# A nanobody against a FAS1-like dehydratase domain

The target is a FAS1-like dehydratase domain-containing protein from Bacillaceae.

Target sequence: MIDKKWIGAKTDWIPITVTSKQIEQFCQTIDEKNPLYLDKHAAKKAGYEDILLPPTYPILFWQRLKIPWLIGDFTMIQSEQSFSYKQTLIANKRYHCQIDLKKLRTRGKQQFIVHRLSIVDKDKLAATSDTTMVLRYTEE

Starting nanobody, numbered sequentially along the chain: QVQLQESGGGLVQPGGSLRLSCAASGSLLRLFNFGWYRQPPGKQREWVATIEVFGDTEYADSVKGRFAISRDNAKNTVYLQMNDLKPEDTAVYYCNAYFMGVHSWGQGTQVTVSS

Co-folded model of the target and the binder:
């Protein structure tokens, strides 16, 4: 089980740049066809420097982060996410992201956990995503 | 919740080949990274290979050029093709799924490389 001493812990900041090809592959996976994610001319006509990341794309940033407190034999039995954008994320732009452990509650063999993913453009907050997880631990 | 079931292990002679399969069930499987780990006798579990959401692969140095990981999203199945097997490849091989900081594991399949 995750120790409550980890509450408030943060990962390292890591650089993230999402290529147009990665966005295209994501759109194919979720059957998204909006030209703002797929056609640079459409995005530029709408006033953006490049194609956009789909609003749910940041869920994949988790794959690139090392999260030292998420250890042990558990199953994620429930998750919920919210997203808050201060600017639209675009392809080929360098961002940085970090996850911090906001809340942790233990109830029997379950832990209720809130993580925040933060995405910055240099020193300006671009977006956040809060993820609530319910983890069930196996009997020992 | 993701469930993983490995198959395809067995006894093989040095220089031989095996293909491991991992059947996955659960939600959002197309967004997961998958991998293979192995635990040699009397040693800690070690990473072997990863296939990312969109197909990019990475390998441990000890298996590069001999092993190939692949995924079939239509069948929700991950494969490990193991060629030119050596006695040091003897281990229990575990399928791994990774999503949003959470690892899920199968029960493992035994691979034994012996003369």

All structures and outcomes here are computed predictions, and none has been measured in an experiment.

## The helical face and the CDR3 contacts

The first mutant combines Arg30 to Gln, Leu31 to Ile and Phe54 to Leu, and the modelled interaction gets much weaker. In the starting design, which is the template, Arg30 and Leu31 of CDR1 lie against target Thr29, while Leu31 and Phe54 of CDR2 cover target Phe26 and Leu60. The mutant has no reliable pose, so the loss cannot be traced to one swap.

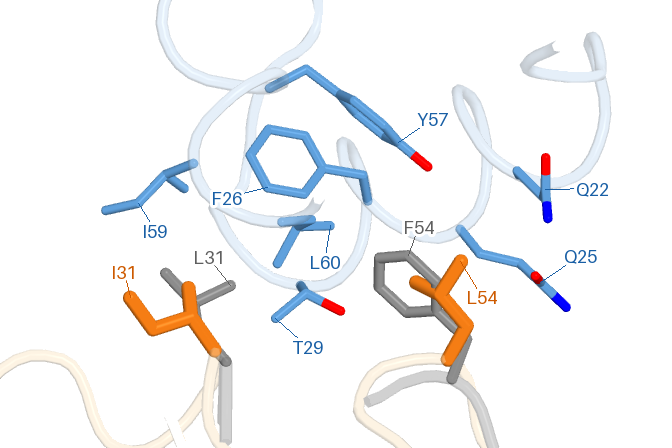
Phe54 to Leu and Leu31 to Ile near target Phe26, Thr29 and Leu60, with old side chains gray, new ones orange and target residues blue. Here and below, any dashes link polar atoms that lie close in one sampled model; the discussion ignores those that don't recur across predictions.

Phe99 to Thr, in CDR3, comes out behind in the prediction. The phenyl ring rests on target Ile59, which threonine hardly reaches. Nearby, Leu31 and Asn33 lose contacts with target Gln63, and Tyr98 loses its hydrogen bond to the backbone of target Trp62. The ring probably both covers nonpolar surface and steadies its neighbors.

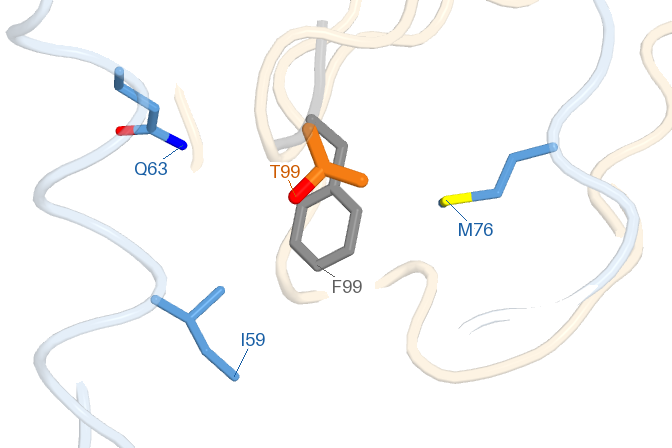
Phe99 to Thr, with target Ile59, Gln63 and Met76.

Phe54 to Gly is disfavored by the calculation. Packing against target Gln25, Phe26 and Leu60 shrinks to a faint touch on Gln25, suggesting that this helical patch needs a side chain to cover it.

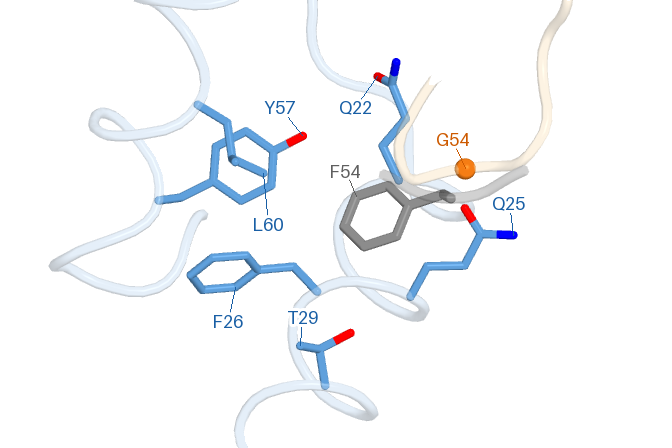
Phe54 to Gly, with target Gln25, Phe26 and Leu60.

With Val53 to Arg, Tyr98 to Arg and Gly101 to Lys, the design falls far behind in the prediction. In the template, Tyr98 hydrogen-bonds to the backbone of target Trp62 and Leu65, Gly101 skims target Trp62, Ile67 and Leu70, and Val53 has no lasting contact. Long cationic side chains may suit this largely nonpolar surface poorly, but no dependable pose shows which one matters.

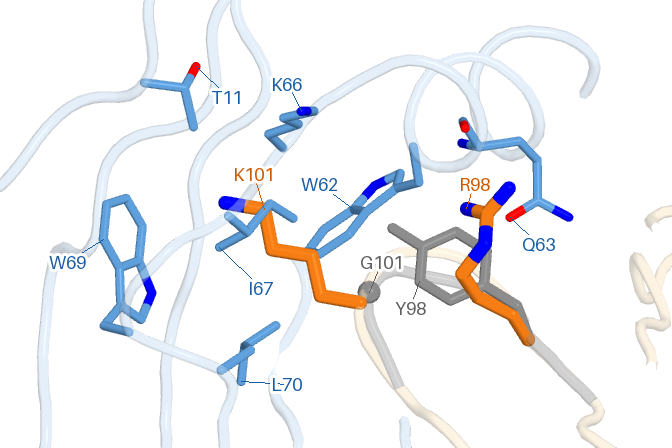
Tyr98 to Arg and Gly101 to Lys, laid onto the template's pose, near target Trp62, Gln63, Ile67 and Leu70.

Leu31 to Ala, Tyr98 to Arg and Val102 to Ile together weaken the modelled interaction sharply. Alanine offers less to target Phe26, arginine again replaces the tyrosine beside target Gln63, and isoleucine enlarges the residue that meets target Phe74 and Met76. The pose is too uncertain to separate these effects.

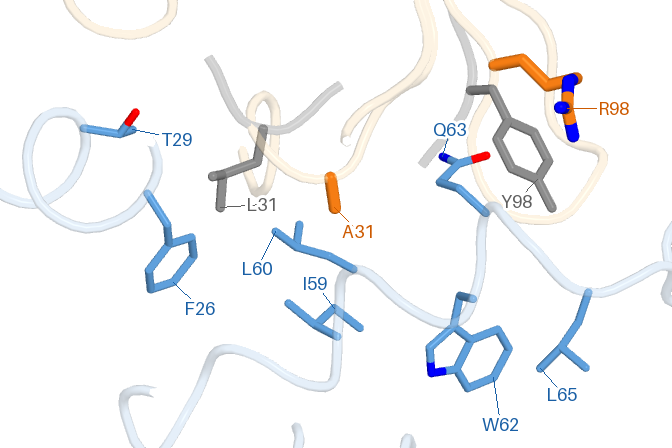
Leu31 to Ala and Tyr98 to Arg, with target Phe26, Thr29, Trp62 and Gln63.

The calculation strongly disfavors the mutant carrying Phe32 to Arg, Asn33 to Tyr and Val53 to Trp. In the template, Asn33 sits against target Gln63 and Phe32 only grazes it. Larger side chains at 33 and 53 could crowd the interface, though without a trustworthy pose that remains a guess.

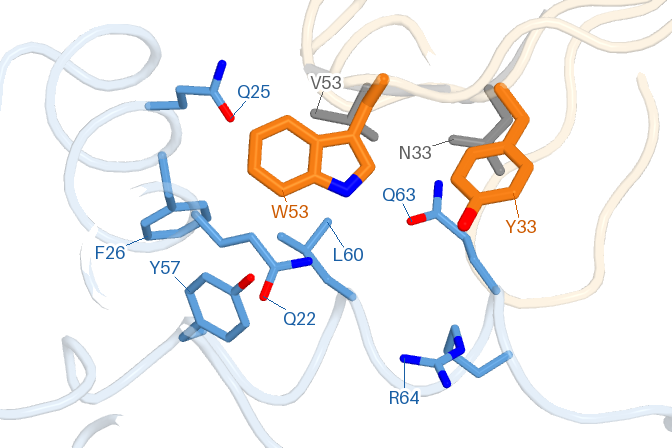
Val53 to Trp and Asn33 to Tyr, with target Phe26, Leu60 and Gln63.

Arg30 to Lys, Phe54 to Leu and Phe99 to Tyr come out ahead in the prediction, and this mutant becomes the template. Leu54 keeps the contacts of phenylalanine and adds target Gln22. Tyr99 retains target Ile59 and reaches Met76 on a strand, while Lys30 has little hold on target Thr29. Elsewhere, Val53 meets target Leu60, and Asn33 hydrogen-bonds to target Gln63 as the backbones of Leu31 and Tyr98 stop doing so. Broader packing may explain the gain, although no swap is isolated. Leu54, also present in the first mutant, is evidently acceptable in this company.

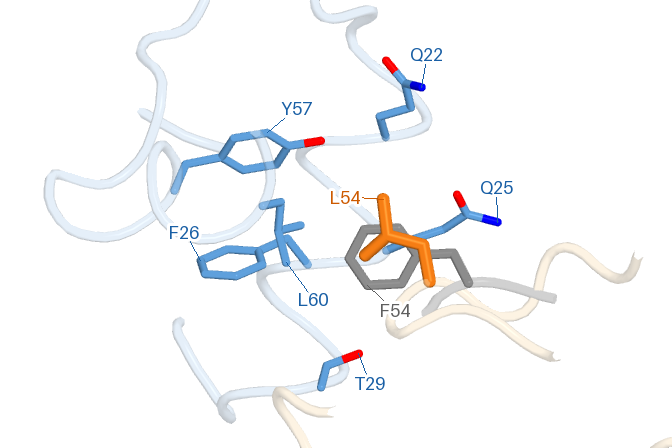
Phe54 to Leu, with target Gln22, Gln25, Phe26 and Leu60.

The modelled interaction gets far weaker with Leu31 to Val, Asn33 to Leu and Leu54 to Ser. These swaps shorten both leucines that cover target Phe26 and remove the amide that hydrogen-bonds to target Gln63. Any of them could contribute, and the mutant settles into no clear pose.

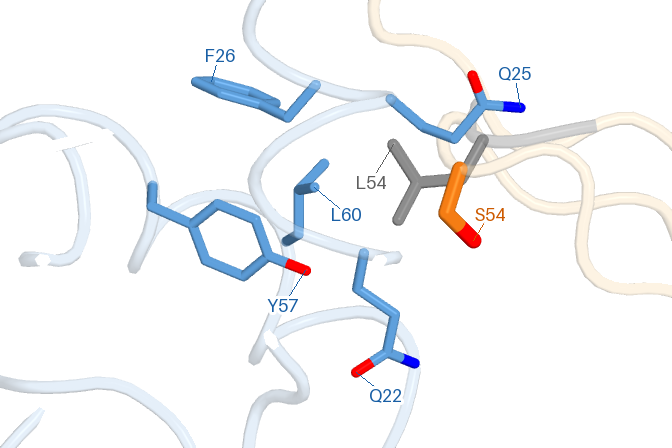
Leu54 to Ser, with target Gln22, Gln25, Phe26 and Leu60.

## CDR3 and the target's strands

Tyr99 to Met is disfavored by the calculation. Methionine only brushes target Ile59 and Met76, where the ring sat firmly, and Tyr98 again loses its bond to the target Trp62 backbone. Met100 picks up target Met76, apparently without making up the loss. Taken with the threonine result, this suggests that position 99 benefits from a broad, rigid ring more than from nonpolar character alone.

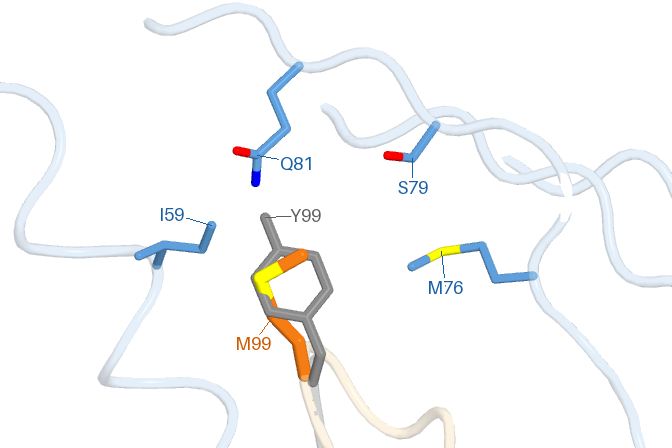
Tyr99 to Met, with target Ile59 and Met76.

Met100 to Leu makes the modelled interaction stronger and is kept in the template. Methionine stretches across target Ile59, Trp62, Gln81 and Thr131. Leucine keeps Trp62 and Gln81, gives up the others and gains target Met76. The contacts alone do not explain the improvement, but a compact, less flexible side chain may fit better between this helix and the strands.

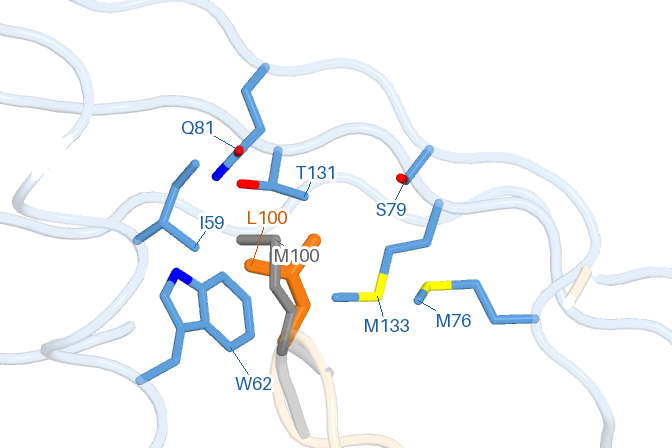
Met100 to Leu, with target Ile59, Trp62, Met76, Gln81 and Thr131.

## The patch around target Phe26

Leu31 to Phe, Leu54 to Arg and Tyr98 to Met leave the design far behind in the prediction. Phe31 extends from target Phe26 to Ile30 and Ile59, and Arg54 keeps the leucine's contacts while adding a hydrogen bond to target Tyr57. Met98 stays on target Gln63 but loses Trp62. The added contacts give no hint of so large a loss. One possible cost is placing a charge against target Phe26 and Leu60.

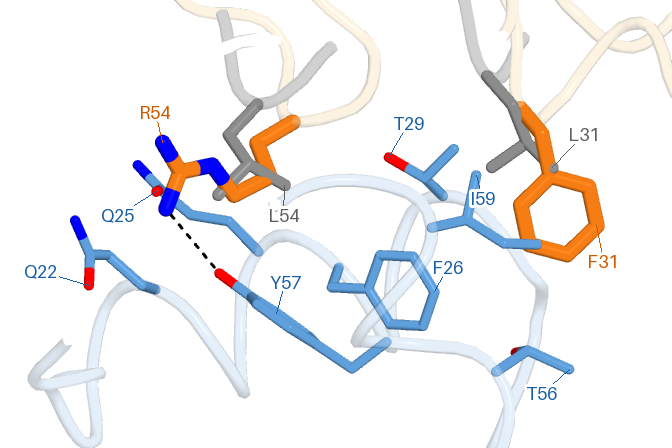
Leu54 to Arg and Leu31 to Phe, with target Gln22, Phe26, Tyr57 and Ile59.

On its own, Leu54 to His is strongly disfavored by the calculation. Histidine hydrogen-bonds to target Tyr57 and the backbone of target Gln22, and still lies against Gln25 and Phe26, but it leaves target Leu60. The likely lesson is that this site prefers nonpolar cover. Polar groups must shed water to bind, and new hydrogen bonds need not repay that cost.

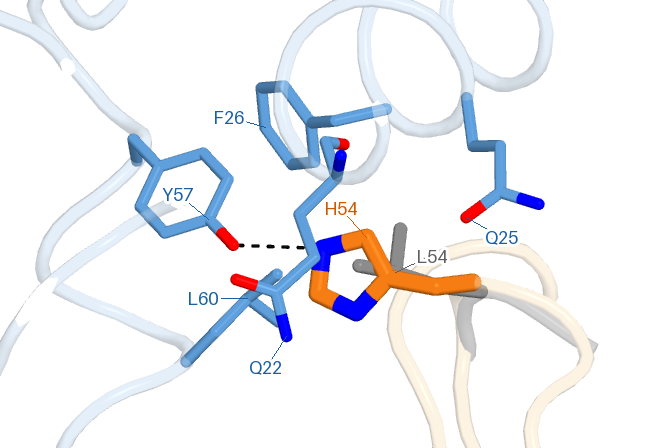
Leu54 to His, with target Gln22, Phe26, Tyr57 and Leu60.

## Around target Trp62 and the adjoining loop

Combining Leu31 to Pro, Tyr98 to Phe and Leu100 to Val makes the modelled interaction much weaker. Proline constrains the CDR1 backbone beside target Phe26, phenylalanine lacks the hydroxyl that can bond to the target Trp62 backbone, and valine has less reach toward target Met76 and Gln81. No convincing pose emerges to tell these possibilities apart.

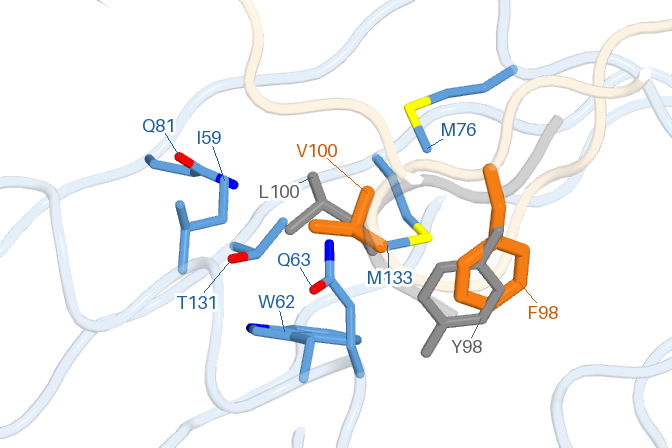
Leu100 to Val and Tyr98 to Phe, with target Trp62, Gln63, Met76 and Gln81.

Glu52 to Gly, Tyr98 to Leu and Tyr99 to Phe come out about level in the prediction, so the template stays. Phe99 meets target Met76 just as tyrosine does, and Gly52 gives up only a marginal contact with target Gln63. Leu98 keeps Gln63 but loses target Trp62, and the Asn33 hydrogen bond disappears. Unless the swaps offset one another, neither those bonds nor the hydroxyl at 99 is essential.

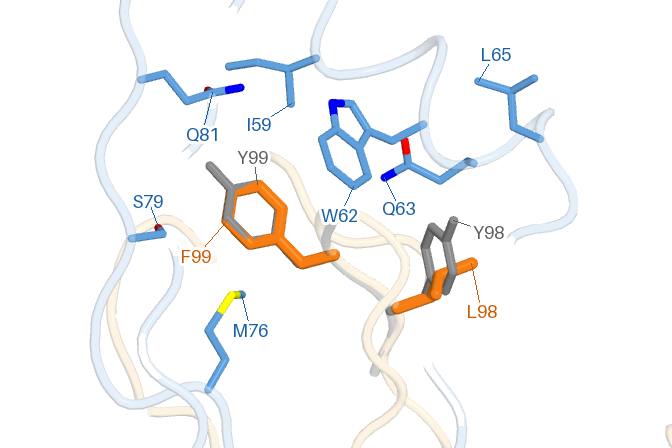
Tyr99 to Phe and Tyr98 to Leu, with target Trp62, Gln63 and Met76.

The calculation disfavors Glu52 to Arg, Tyr99 to Ile and Gly101 to Asn as a set. Arg52 finds no stable partner, and Ile99 rests on target Ile59 in place of Met76. Asn101 hydrogen-bonds to the backbone of target Leu65 and lies against Ile67, while Tyr98 loses its Trp62 bond and its Gln63 packing. The decline fits the other losses of the ring at 99, though that swap is not isolated here.

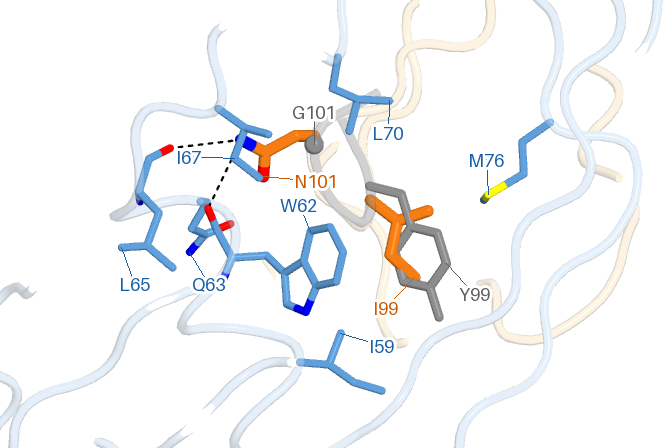
Gly101 to Asn and Tyr99 to Ile, with target Ile59, Leu65, Ile67 and Met76.

With Leu28 to Asn, Lys30 to Arg and Gly101 to Asn, the modelled interaction gets stronger, and all three swaps are carried forward. Position 28 has no persistent contact before or after. The restored Arg30 hydrogen-bonds to the backbone of target Thr29, and Val53 also gains a backbone bond to that residue. Asn101 lies against target Trp62 and Ile67 and bonds to the backbone of Trp62 and Leu65, apparently taking over the original role of Tyr98. Leu100 shifts from target Gln81 to Met133. The new bonds plausibly help, but the credit belongs to the combination.

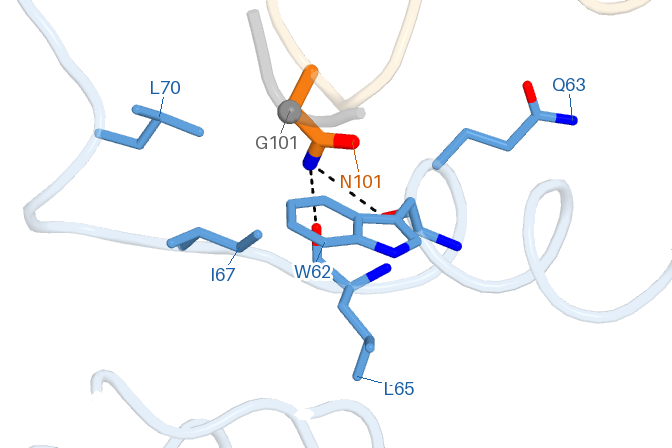
Gly101 to Asn, with target Trp62, Leu65 and Ile67.

## What the target asks of a binder

This last template is the best design overall, far ahead of the start in the prediction and with a confidently modelled interface. Its net changes are Leu28 to Asn, Phe54 to Leu, Phe99 to Tyr, Met100 to Leu and Gly101 to Asn.

Final sequence: QVQLQESGGGLVQPGGSLRLSCAASGSNLRLFNFGWYRQPPGKQREWVATIEVLGDTEYADSVKGRFAISRDNAKNTVYLQMNDLKPEDTAVYYCNAYYLNVHSWGQGTQVTVSS

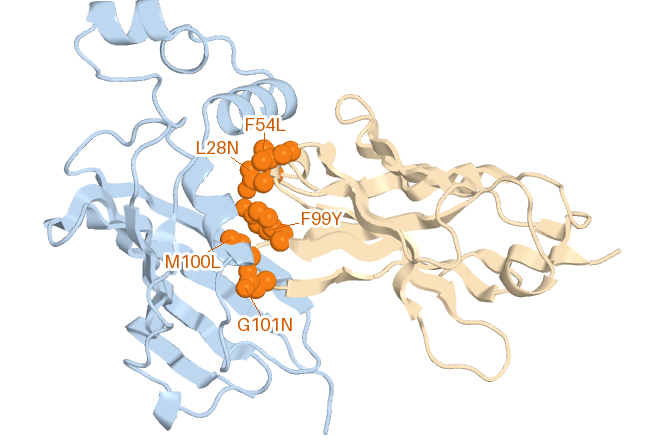
The whole final complex, with the target pale blue, the binder pale orange and side chains that differ from the start as orange spheres.

The predictions favor nonpolar cover at two sites. On the helical patch around target Phe26 and Leu60, binder position 54 does well with leucine or phenylalanine, supported by Leu31 and Val53. Every mutant that replaces Leu31 fares much worse, though always with other swaps present. Around target Trp62, Phe74, Met76 and Met133, the favored CDR3 has an aromatic ring at 99, leucine in preference to methionine at 100, and its original Val102.

Polar side chains appear best placed at the margins of these sites: Arg30 at the backbone of target Thr29, Asn33 at target Gln63, and Asn101 at the backbone of target Trp62 and Leu65. The evidence for each comes only from combined swaps.

The calculations argue against glycine or histidine at 54 and against losing the ring at 99. Less directly, they discourage serine or arginine at 54, arginine at 98 and added bulk at 33 and 53. Extra hydrogen bonds are not favored when they come at the expense of nonpolar cover.